# Side-chain edits to a minibinder against the prophage maintenance system killer protein

A phenylalanine stood out on the helical binding site of the target, the prophage maintenance system killer protein. Methionine, lysine and aromatic side chains of a 78-residue minibinder gathered around its ring.

Target sequence: MEYRYLSSSDLIYVNKRVLEFTGEKQEVIQYPEGLSVIIEQPQMVLFGHELYPSLWLKAAFILQKSTKKHIFTDGNKRTAYVITKLFLKLNGYGLKVSKSQGIALMLSVTTSADSEEMMQKVAVFLEKNSVRSNK

Starting binder: NHSLPDAKVMKVLKKFQILFMKHLFKDIADFKIDETEEEFEESIREIKAFLLENGDKTSPEVKAEALKVIRIIDIFLL

Predicted structure:
Amino acid sequence: MEYRYLSSSDLIYVNKRVLEFTGEKQEVIQYPEGLSVIIEQPQMVLFGHELYPSLWLKAAFILQKSTKKHIFTDGNKRTAYVITKLFLKLNGYGLKVSKSQGIALMLSVTTSADSEEMMQKVAVFLEKNSVRSNK
Amino acid sequence: NHSLPDAKVMKVLKKFQILFMKHLFKDIADFKIDETEEEFEESIREIKAFLLENGDKTSPEVKAEALKVIRIIDIFLL
């Protein structure tokens, strides 16, 4: 299935707006290698097989790696959450969670190992709690 | 001279920033958000309309920011 992906400029835009919203300074050092990881690896194909074949694994990868790799110096967790929701929205899904669920998700991602097991748990959560947009 | 059009458009870009971040953060933030999804979508449609009508009058820098915001709105309204 063909999915749509965020660009480097999308990620940078979101991070800048997160920092401004939280009252932090806008001049944040970006990590270009981390940006390419978030953009390129979700769509990577090796030996004819997608590394992350479902929308939910792709979204979980984005959330986990943006959070764990500290791609953005400031506002990293908030940026990671927003870009994950935006990625799902770009592909026709809205994440619908309570505040307690959202806080619990981000806490579990930030405190867990940067592991494939955790990524799979996040993918299950995102699939369970996302609804198709009516558009 | 772009000083007045830039100021008008930049104010709307700031309005979008606040609206968008509040909407997207509502699941993980300590602050209260009480807008509905329908209210949010109507607001960003109005912002897009304003940017399309007024963006041509602005400097290249403000115009580029307006175009990025329009892209983000389009993603959200898909």
């Amino acid at each position: 299935m063909e999915y749509r992906y965020l660009s480097s400029s999308d990620l940078i835009y979101v991070n800048k707006r997160v920092l401004e919203f939280t009252g932090e300074k806008q001049e944040v050092i970006q990590y270009p290698e981390g940006l390419s990881v978030i953009i390129e690896q979700p769509q990577m194909v090796l030996f004819g097989h997608e590394l992350y074949p479902s929308l939910w694994l792709k979204a979980a990868f984005i959330l986990q790696k943006s959070t764990k790799k500290h791609i953005f110096t400031d506002g990293n967790k908030r940026t990671a959450y927003v870009i994950t929701k935006l990625f799902l929205k770009l592909n026709g899904y809205g994440l619908k969670v309570s505040k307690s669920q959202g806080i619990a998700l981000m806490l579990s991602v930030t405190t867990s190992a940067d592991s494939e097991e955790m990524m799979q748990k996040v993918a299950v959560f995102l699939e369970k709690n996302s609804v198709r947009s009516n558009k | 001279n772009h000083s007045l059009p830039d100021a008008k458009v930049m104010k709307v870009l700031k309005k979008f920033q606040i609206l968008f971040m509040k909407h997207l953060f509502k699941d993980i933030a300590d602050f209260k958000i009480d807008e509905t999804e329908e209210e949010f979508e109507e607001s960003i449609r109005e912002i897009k309309a304003f940017l399309l009508e007024n963006g041509d009058k602005t400097s290249p820098e403000v115009k580029a920011e307006a175009l990025k915001v329009i892209r983000i709105i389009d993603i959200f309204l898909l």

That phenylalanine, target F21, formed a largely nonpolar surface with V18 and V82, covered by the binder's first helix. The binder loop that followed reached target Y81, K85 and K99, while the third helix lay across target Y13, L86 and L90.

All structures were modeled, and the effects on binding are estimates that have not been tested experimentally. Each trial made an edit to the current lead, the best design at that point, and was compared with it.

## 1. L78I

L78I left predicted binding essentially unchanged. The binder's C-terminal leucine had rested against target L90, and isoleucine kept that contact while also reaching target R4. The two isomers seemed to serve equally well here, and the starting design remained the current lead.

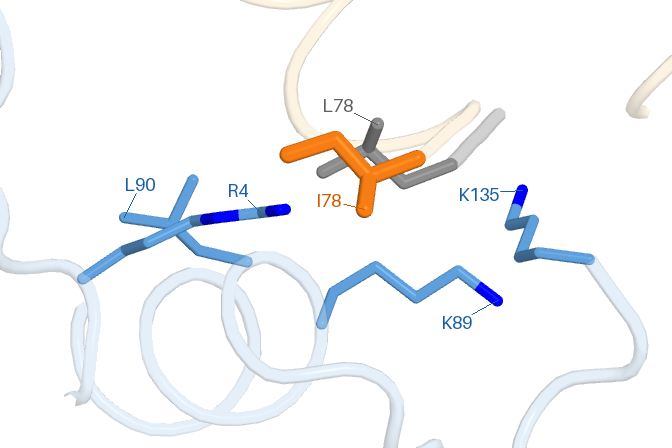
L78I, with the old side chain in gray, the new one in orange, and target R4, K89, L90 and K135 in blue. The close-ups each come from a single predicted structure, whose polar contacts are dashed; the text counts only contacts that most of the models share.

## 2. F76L

With F76L, the binder was predicted to bind far more tightly. Phenylalanine at this third-helix position had leaned on target K89, whereas leucine settled against target L86. Binder F20, in the first helix, also gained contacts with target Y13, V14 and L86. The smaller side chain may have allowed both helices to fit more closely over this hydrophobic patch. The edit was carried forward.

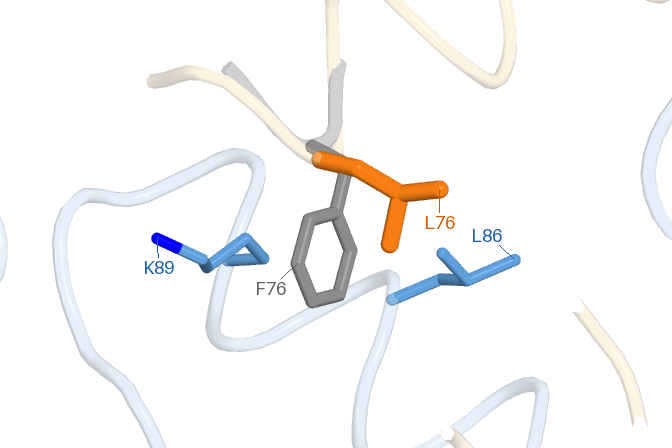
F76L beside target L86 and K89.

## 3. K26I

The predicted effect of K26I was negative. Both side chains at this first-helix position only grazed target K99, so their direct contacts did not explain the result. Binder K22 did lose its contact with target F21, possibly because a β-branched residue shifted this end of the helix. Lysine was retained.

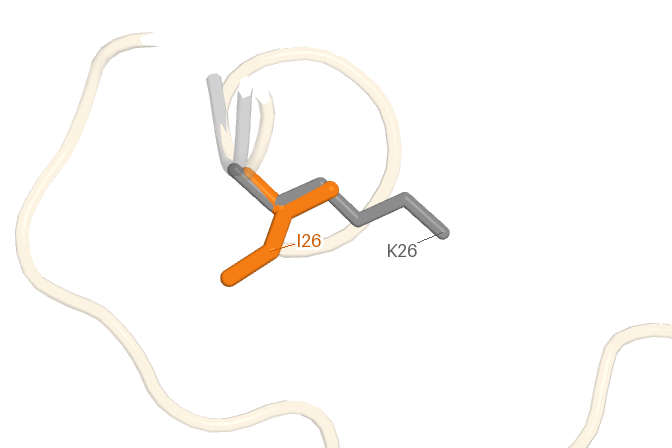
K26I, with no target residue near enough to be drawn.

## 4. H23Q

H23Q made no appreciable difference to predicted binding. Histidine in the first helix had only brushed target K85, and glutamine did the same. Exchanging polar side chains probably mattered little at such a marginal contact, and the edit was not kept.

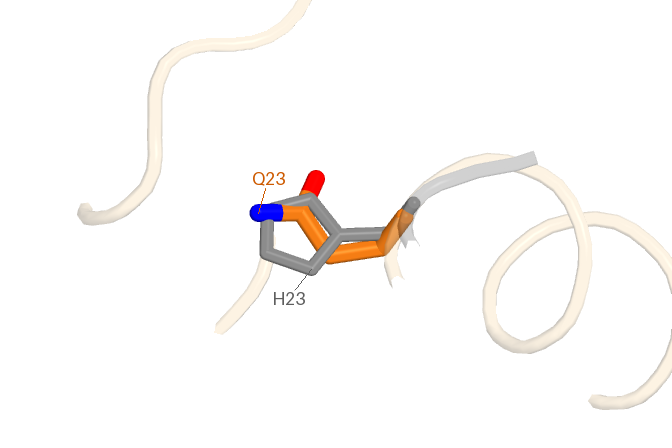
The H23Q site, with no target residue within drawing distance.

## 5. Q17E

For Q17E, the predicted effect was neutral. Binder Q17, in the first helix, had lain against target R17 and hydrogen-bonded to target E20. Glutamate formed a salt bridge with the arginine but brought its negative charge close to E20. Attraction and repulsion may have canceled, and the current lead stood.

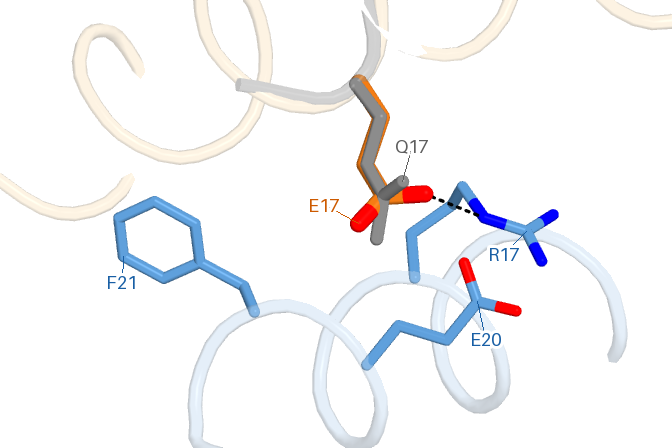
Q17E with target R17, E20 and F21.

## 6. L78Q

The L78Q variant was predicted to bind about as tightly as the current lead. Leucine had touched target L90 and made a backbone hydrogen bond to target K89. Glutamine instead rested on K89, hydrogen-bonded to target R4 and bonded through its backbone to target S133. The terminus apparently accommodated either arrangement, and leucine stayed.

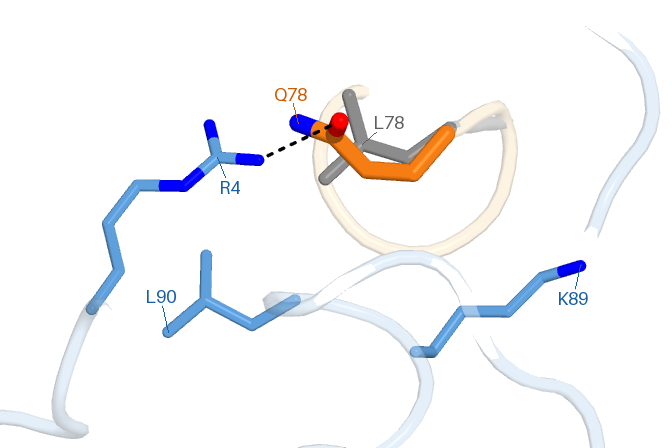
L78Q near target R4, K89 and L90.

## 7. L24Q

L24Q had a positive predicted effect. Leucine in the first helix had sat against target V82 and K85. Glutamine kept the V82 contact, and its backbone hydrogen-bonded to K85. Elsewhere, binder Q17 regained a hydrogen bond to the backbone of target R17, while binder F20 and F31 lost their respective contacts with target V14 and F21.

Glutamine may suit this boundary between a nonpolar and a charged residue, since its methylene groups can meet valine while its amide stays hydrated. The current lead became F76L/L24Q.

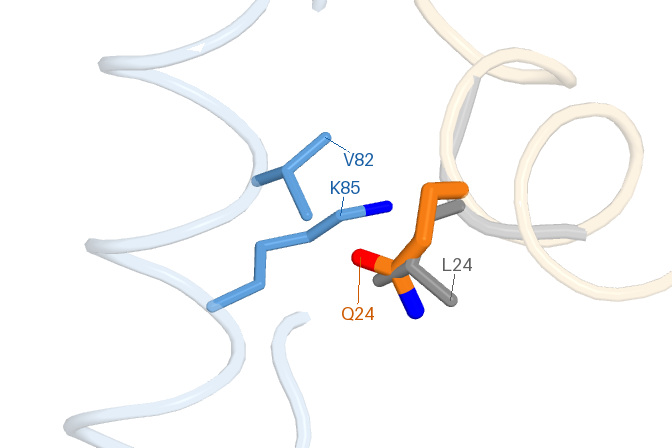
L24Q alongside target V82 and K85.

## 8. F31V

Predicted binding was much the same after F31V. This loop residue had made a backbone hydrogen bond to target K99, which valine only skimmed. Binder D30 gained a salt bridge with K99, perhaps offsetting both that loss and the loss of binder Q17's bond to the target backbone. The edit was not adopted.

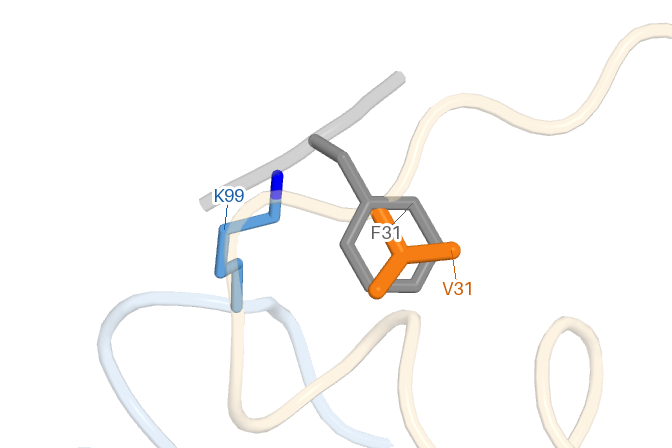
F31V next to target K99.

## 9. Q17T

Q17T was predicted to have little effect. Glutamine had hydrogen-bonded to target E20 and the backbone of target R17. The shorter threonine still touched and hydrogen-bonded to R17 but gave up E20, and binder F20 lost contact with target Y13. Neither loss appeared costly, and the current lead was unchanged.

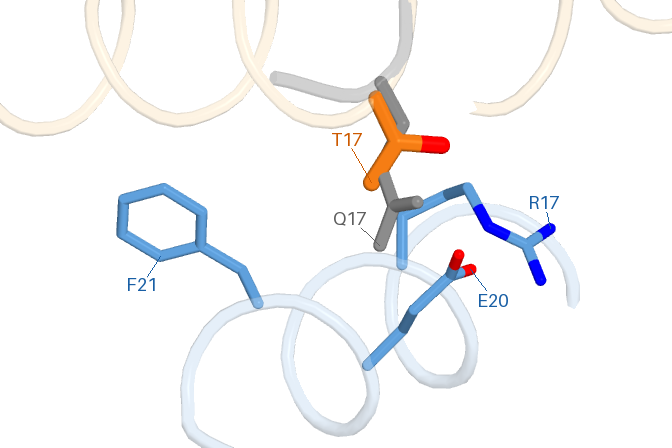
Q17T among target R17, E20 and F21.

## 10. F16P

The F16P variant was predicted to bind far more weakly. Phenylalanine had made only glancing contact with target Y13, and proline had no steady partner. Binder Q17 lost its hydrogen bonds to target R17 and E20, and binder F20 left Y13, although binder F31 regained target F21.

Proline lacks a backbone amide hydrogen and tends to kink helices. Distortion of the first helix was therefore a likelier cause than any single lost contact, and the edit was discarded.

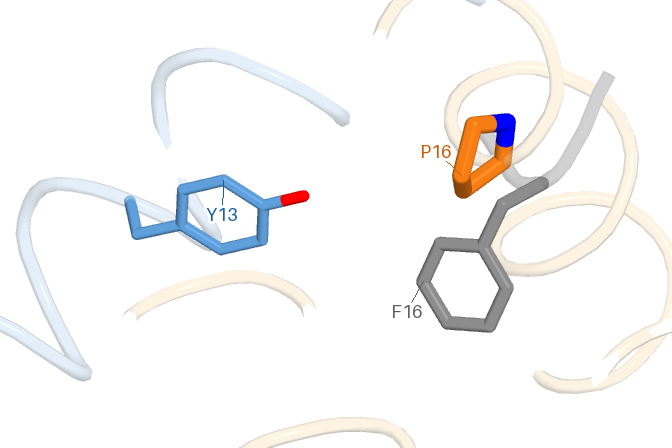
F16P and target Y13.

## 11. D27L

D27L had a negative predicted effect. Aspartate in the binder loop had formed a salt bridge with target K85, hydrogen-bonded to target Y81 and nestled against Y81 and V97. Leucine, which has neither charge nor a polar group, merely grazed target Y81, S98 and K99.

Nearby contacts rearranged, with binder Q24 gaining a hydrogen bond to K85 and binder F25 reaching Y81. These gains apparently could not replace the carboxylate's interactions, and aspartate was kept.

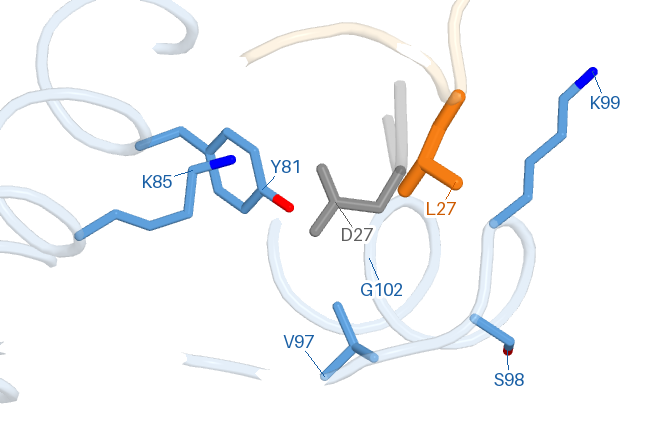
D27L with target Y81, K85, V97, S98, K99 and G102.

## 12. F16V

With F16V, the binder was predicted to bind more weakly, and the edit was dropped. Like proline, valine gave up the light touch on target Y13, along with binder Q17's hydrogen bonds and binder F20's contact with Y13. Similar losses had been tolerated with Q17T, which pointed toward an effect on the helix itself. Valine is a poor helix former but less disruptive than proline, consistent with its smaller penalty.

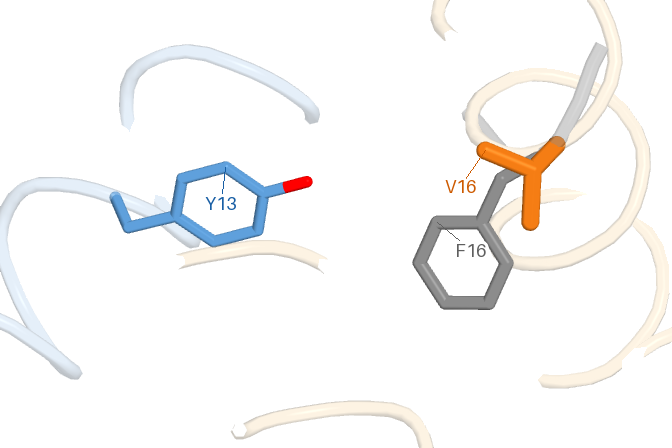
F16V shown with target Y13.

## 13. D27W

The predicted effect of D27W was negative. Tryptophan preserved a hydrogen bond to target Y81 and spread across Y81, K99, G102 and I103, but gave up V97 and the K85 salt bridge. Binder F25, I28 and A29 lost their respective contacts with target F21, G102 and K99, perhaps through crowding. A broader footprint did not seem to compensate for the missing charge, and the current lead held.

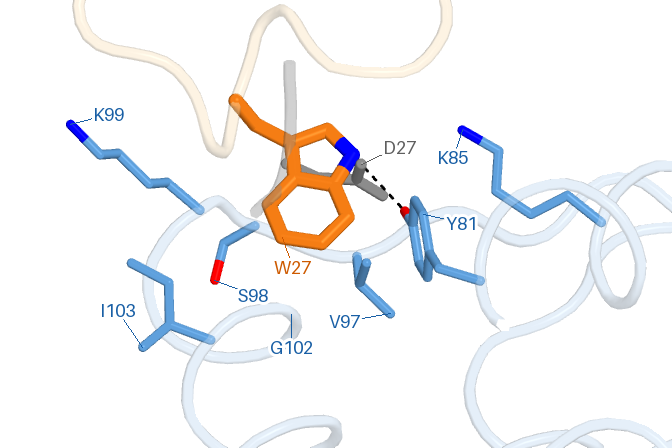
D27W amid target residues including Y81, K85, K99, G102 and I103.

## 14. Q17N

Q17N produced no clear change in predicted binding. Asparagine, one methylene shorter than glutamine, stayed against target R17 and kept the hydrogen bond to its backbone. The bond to target E20 disappeared, as did binder F20's contact with target Y13. As with threonine, both seemed dispensable, and glutamine remained.

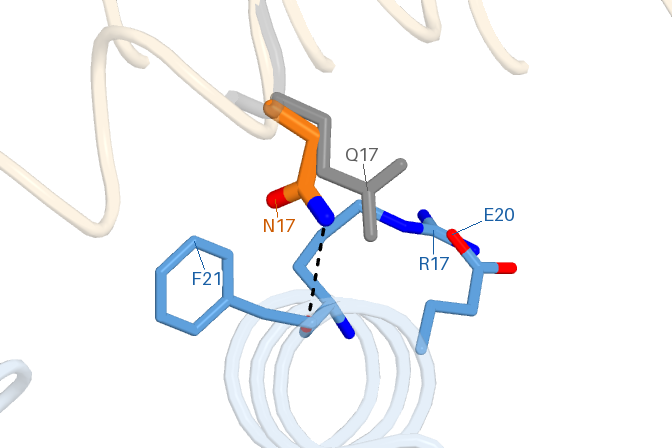
Q17N beside target R17, E20 and F21.

## 15. D27Y

The D27Y variant was predicted to bind more weakly and was set aside. Tyrosine lay against target K99, abandoning aspartate's contacts with target Y81, K85 and V97. Gains elsewhere, including a salt bridge from binder D30 to K99, appeared insufficient. Leucine, tryptophan and tyrosine had all lost the K85 salt bridge and the V97 contact, suggesting that this site favored a compact acidic residue.

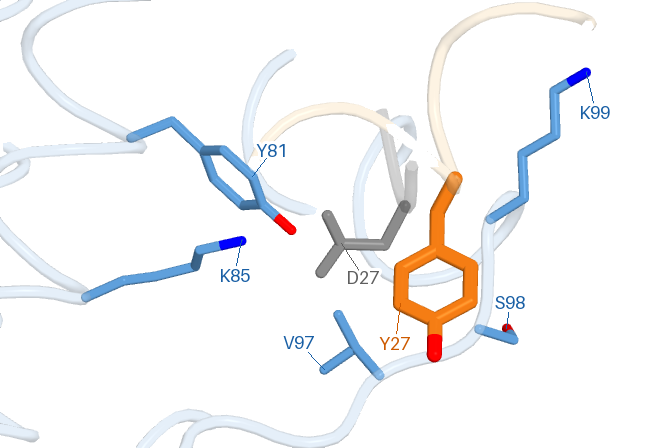
D27Y with target Y81, K85, V97, S98 and K99.

## 16. Q17E

Q17E, now made in a design carrying L24Q, again had a neutral predicted effect. Glutamate exchanged glutamine's hydrogen bonds for a salt bridge with target R17 and a close approach to the like-charged target E20. Binder D30 paired with target K99, while binder F20 left target Y13. The changes appeared to balance, and the edit was not retained.

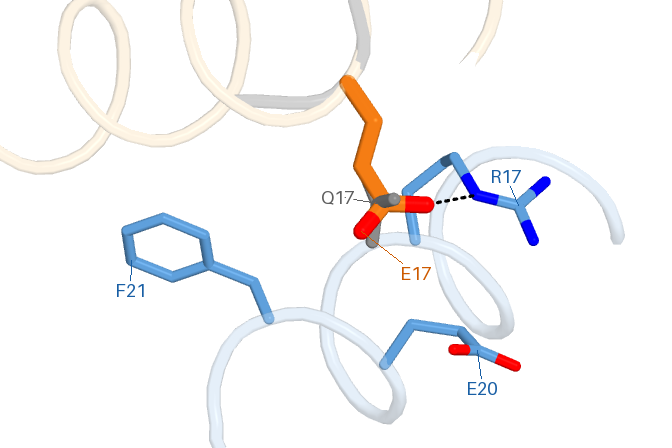
Q17E near target R17, E20 and F21.

## 17. L78K

L78K scarcely altered predicted binding. Lysine preserved the backbone hydrogen bonds to target K89 and S133 and still lay against target L90, presumably through its aliphatic stem. Its charge came near target R4 without evident cost, perhaps because a chain end is mobile and well solvated. Leucine stayed in place.

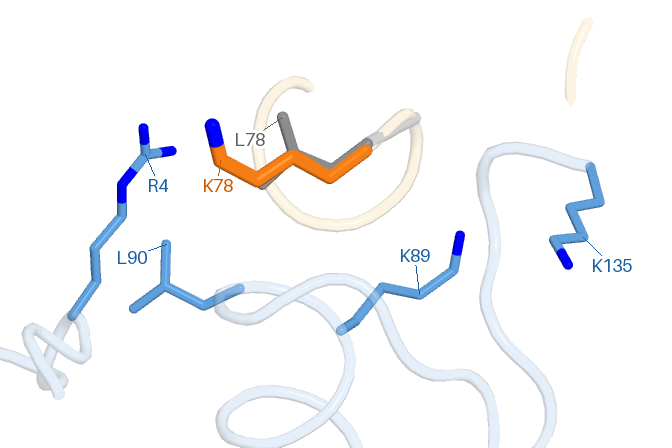
L78K among target R4, K89, L90 and K135.

## 18. R71K

The predicted effect of R71K was negligible. At this third-helix position, both arginine and lysine rested against target D10 and formed a salt bridge with it. Lysine avoided the like-charge approach to target R4, but binder F20 and E65 lost contact with target Y13. Either cation seemed adequate, and arginine was kept.

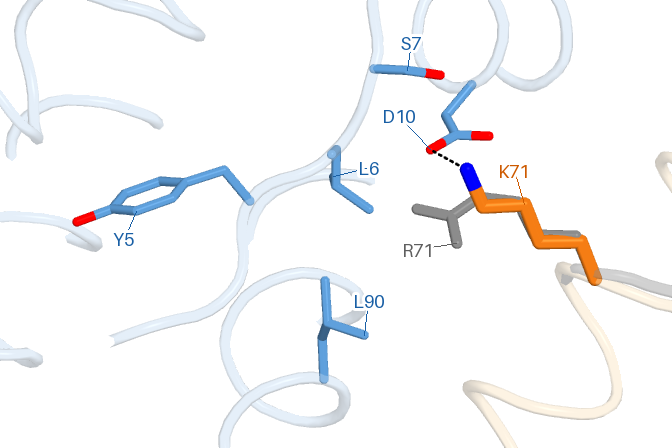
R71K with target Y5, L6, S7, D10 and L90.

## 19. A29D

With A29D, the binder was predicted to bind about as tightly as before. Aspartate kept this loop position's backbone hydrogen bond to target K99 and added a salt bridge with target R78, while binder F31 regained target F21. The new ion pair may only have repaid the cost of desolvating its charges, and the edit was not carried forward.

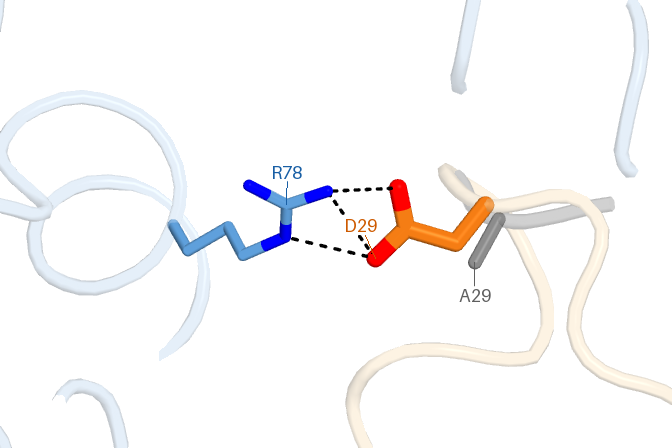
A29D next to target R78.

## The final design and what the target favored

The best design overall was F76L/L24Q, which had a confidently modeled interface and was predicted to bind far more tightly than the starting binder.

Final binder: NHSLPDAKVMKVLKKFQILFMKHQFKDIADFKIDETEEEFEESIREIKAFLLENGDKTSPEVKAEALKVIRIIDILLL

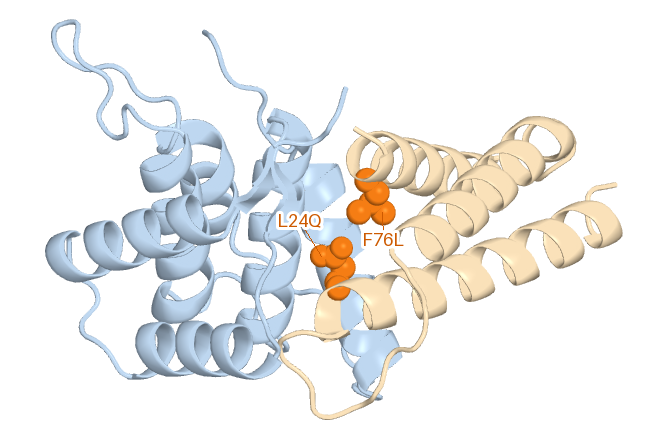
The whole final complex, with the target in pale blue, the binder in pale orange and the F76L/L24Q side chains as orange spheres.

The predictions favored a hydrophobic face shared between two binder helices. On the first, F20, M21 and F25 together covered target Y13, V18, F21, V82 and L86. On the third, V69 and I72 met target Y13, while I75 and L76 lay against target L86. Of these binder positions only 76 was varied, and there leucine was strongly preferred to phenylalanine.

Around that face, the models favored polar side chains matched to the target's charges: aspartate at binder position 27 for target Y81 and K85, glutamine over leucine at 24, and either arginine or lysine at 71, opposite target D10. Binder position 17 accepted several polar residues, position 78 accepted nonpolar, polar or basic ones, and positions 23, 29 and 31 tolerated the edit tried at each. Added salt bridges did not by themselves improve predicted affinity.

The predictions argued against replacing binder D27 with a nonpolar or aromatic residue. They also disfavored isoleucine at binder position 26 and valine or, above all, proline at 16, where residues that hardly touched the target may still have helped hold the first helix in its binding shape.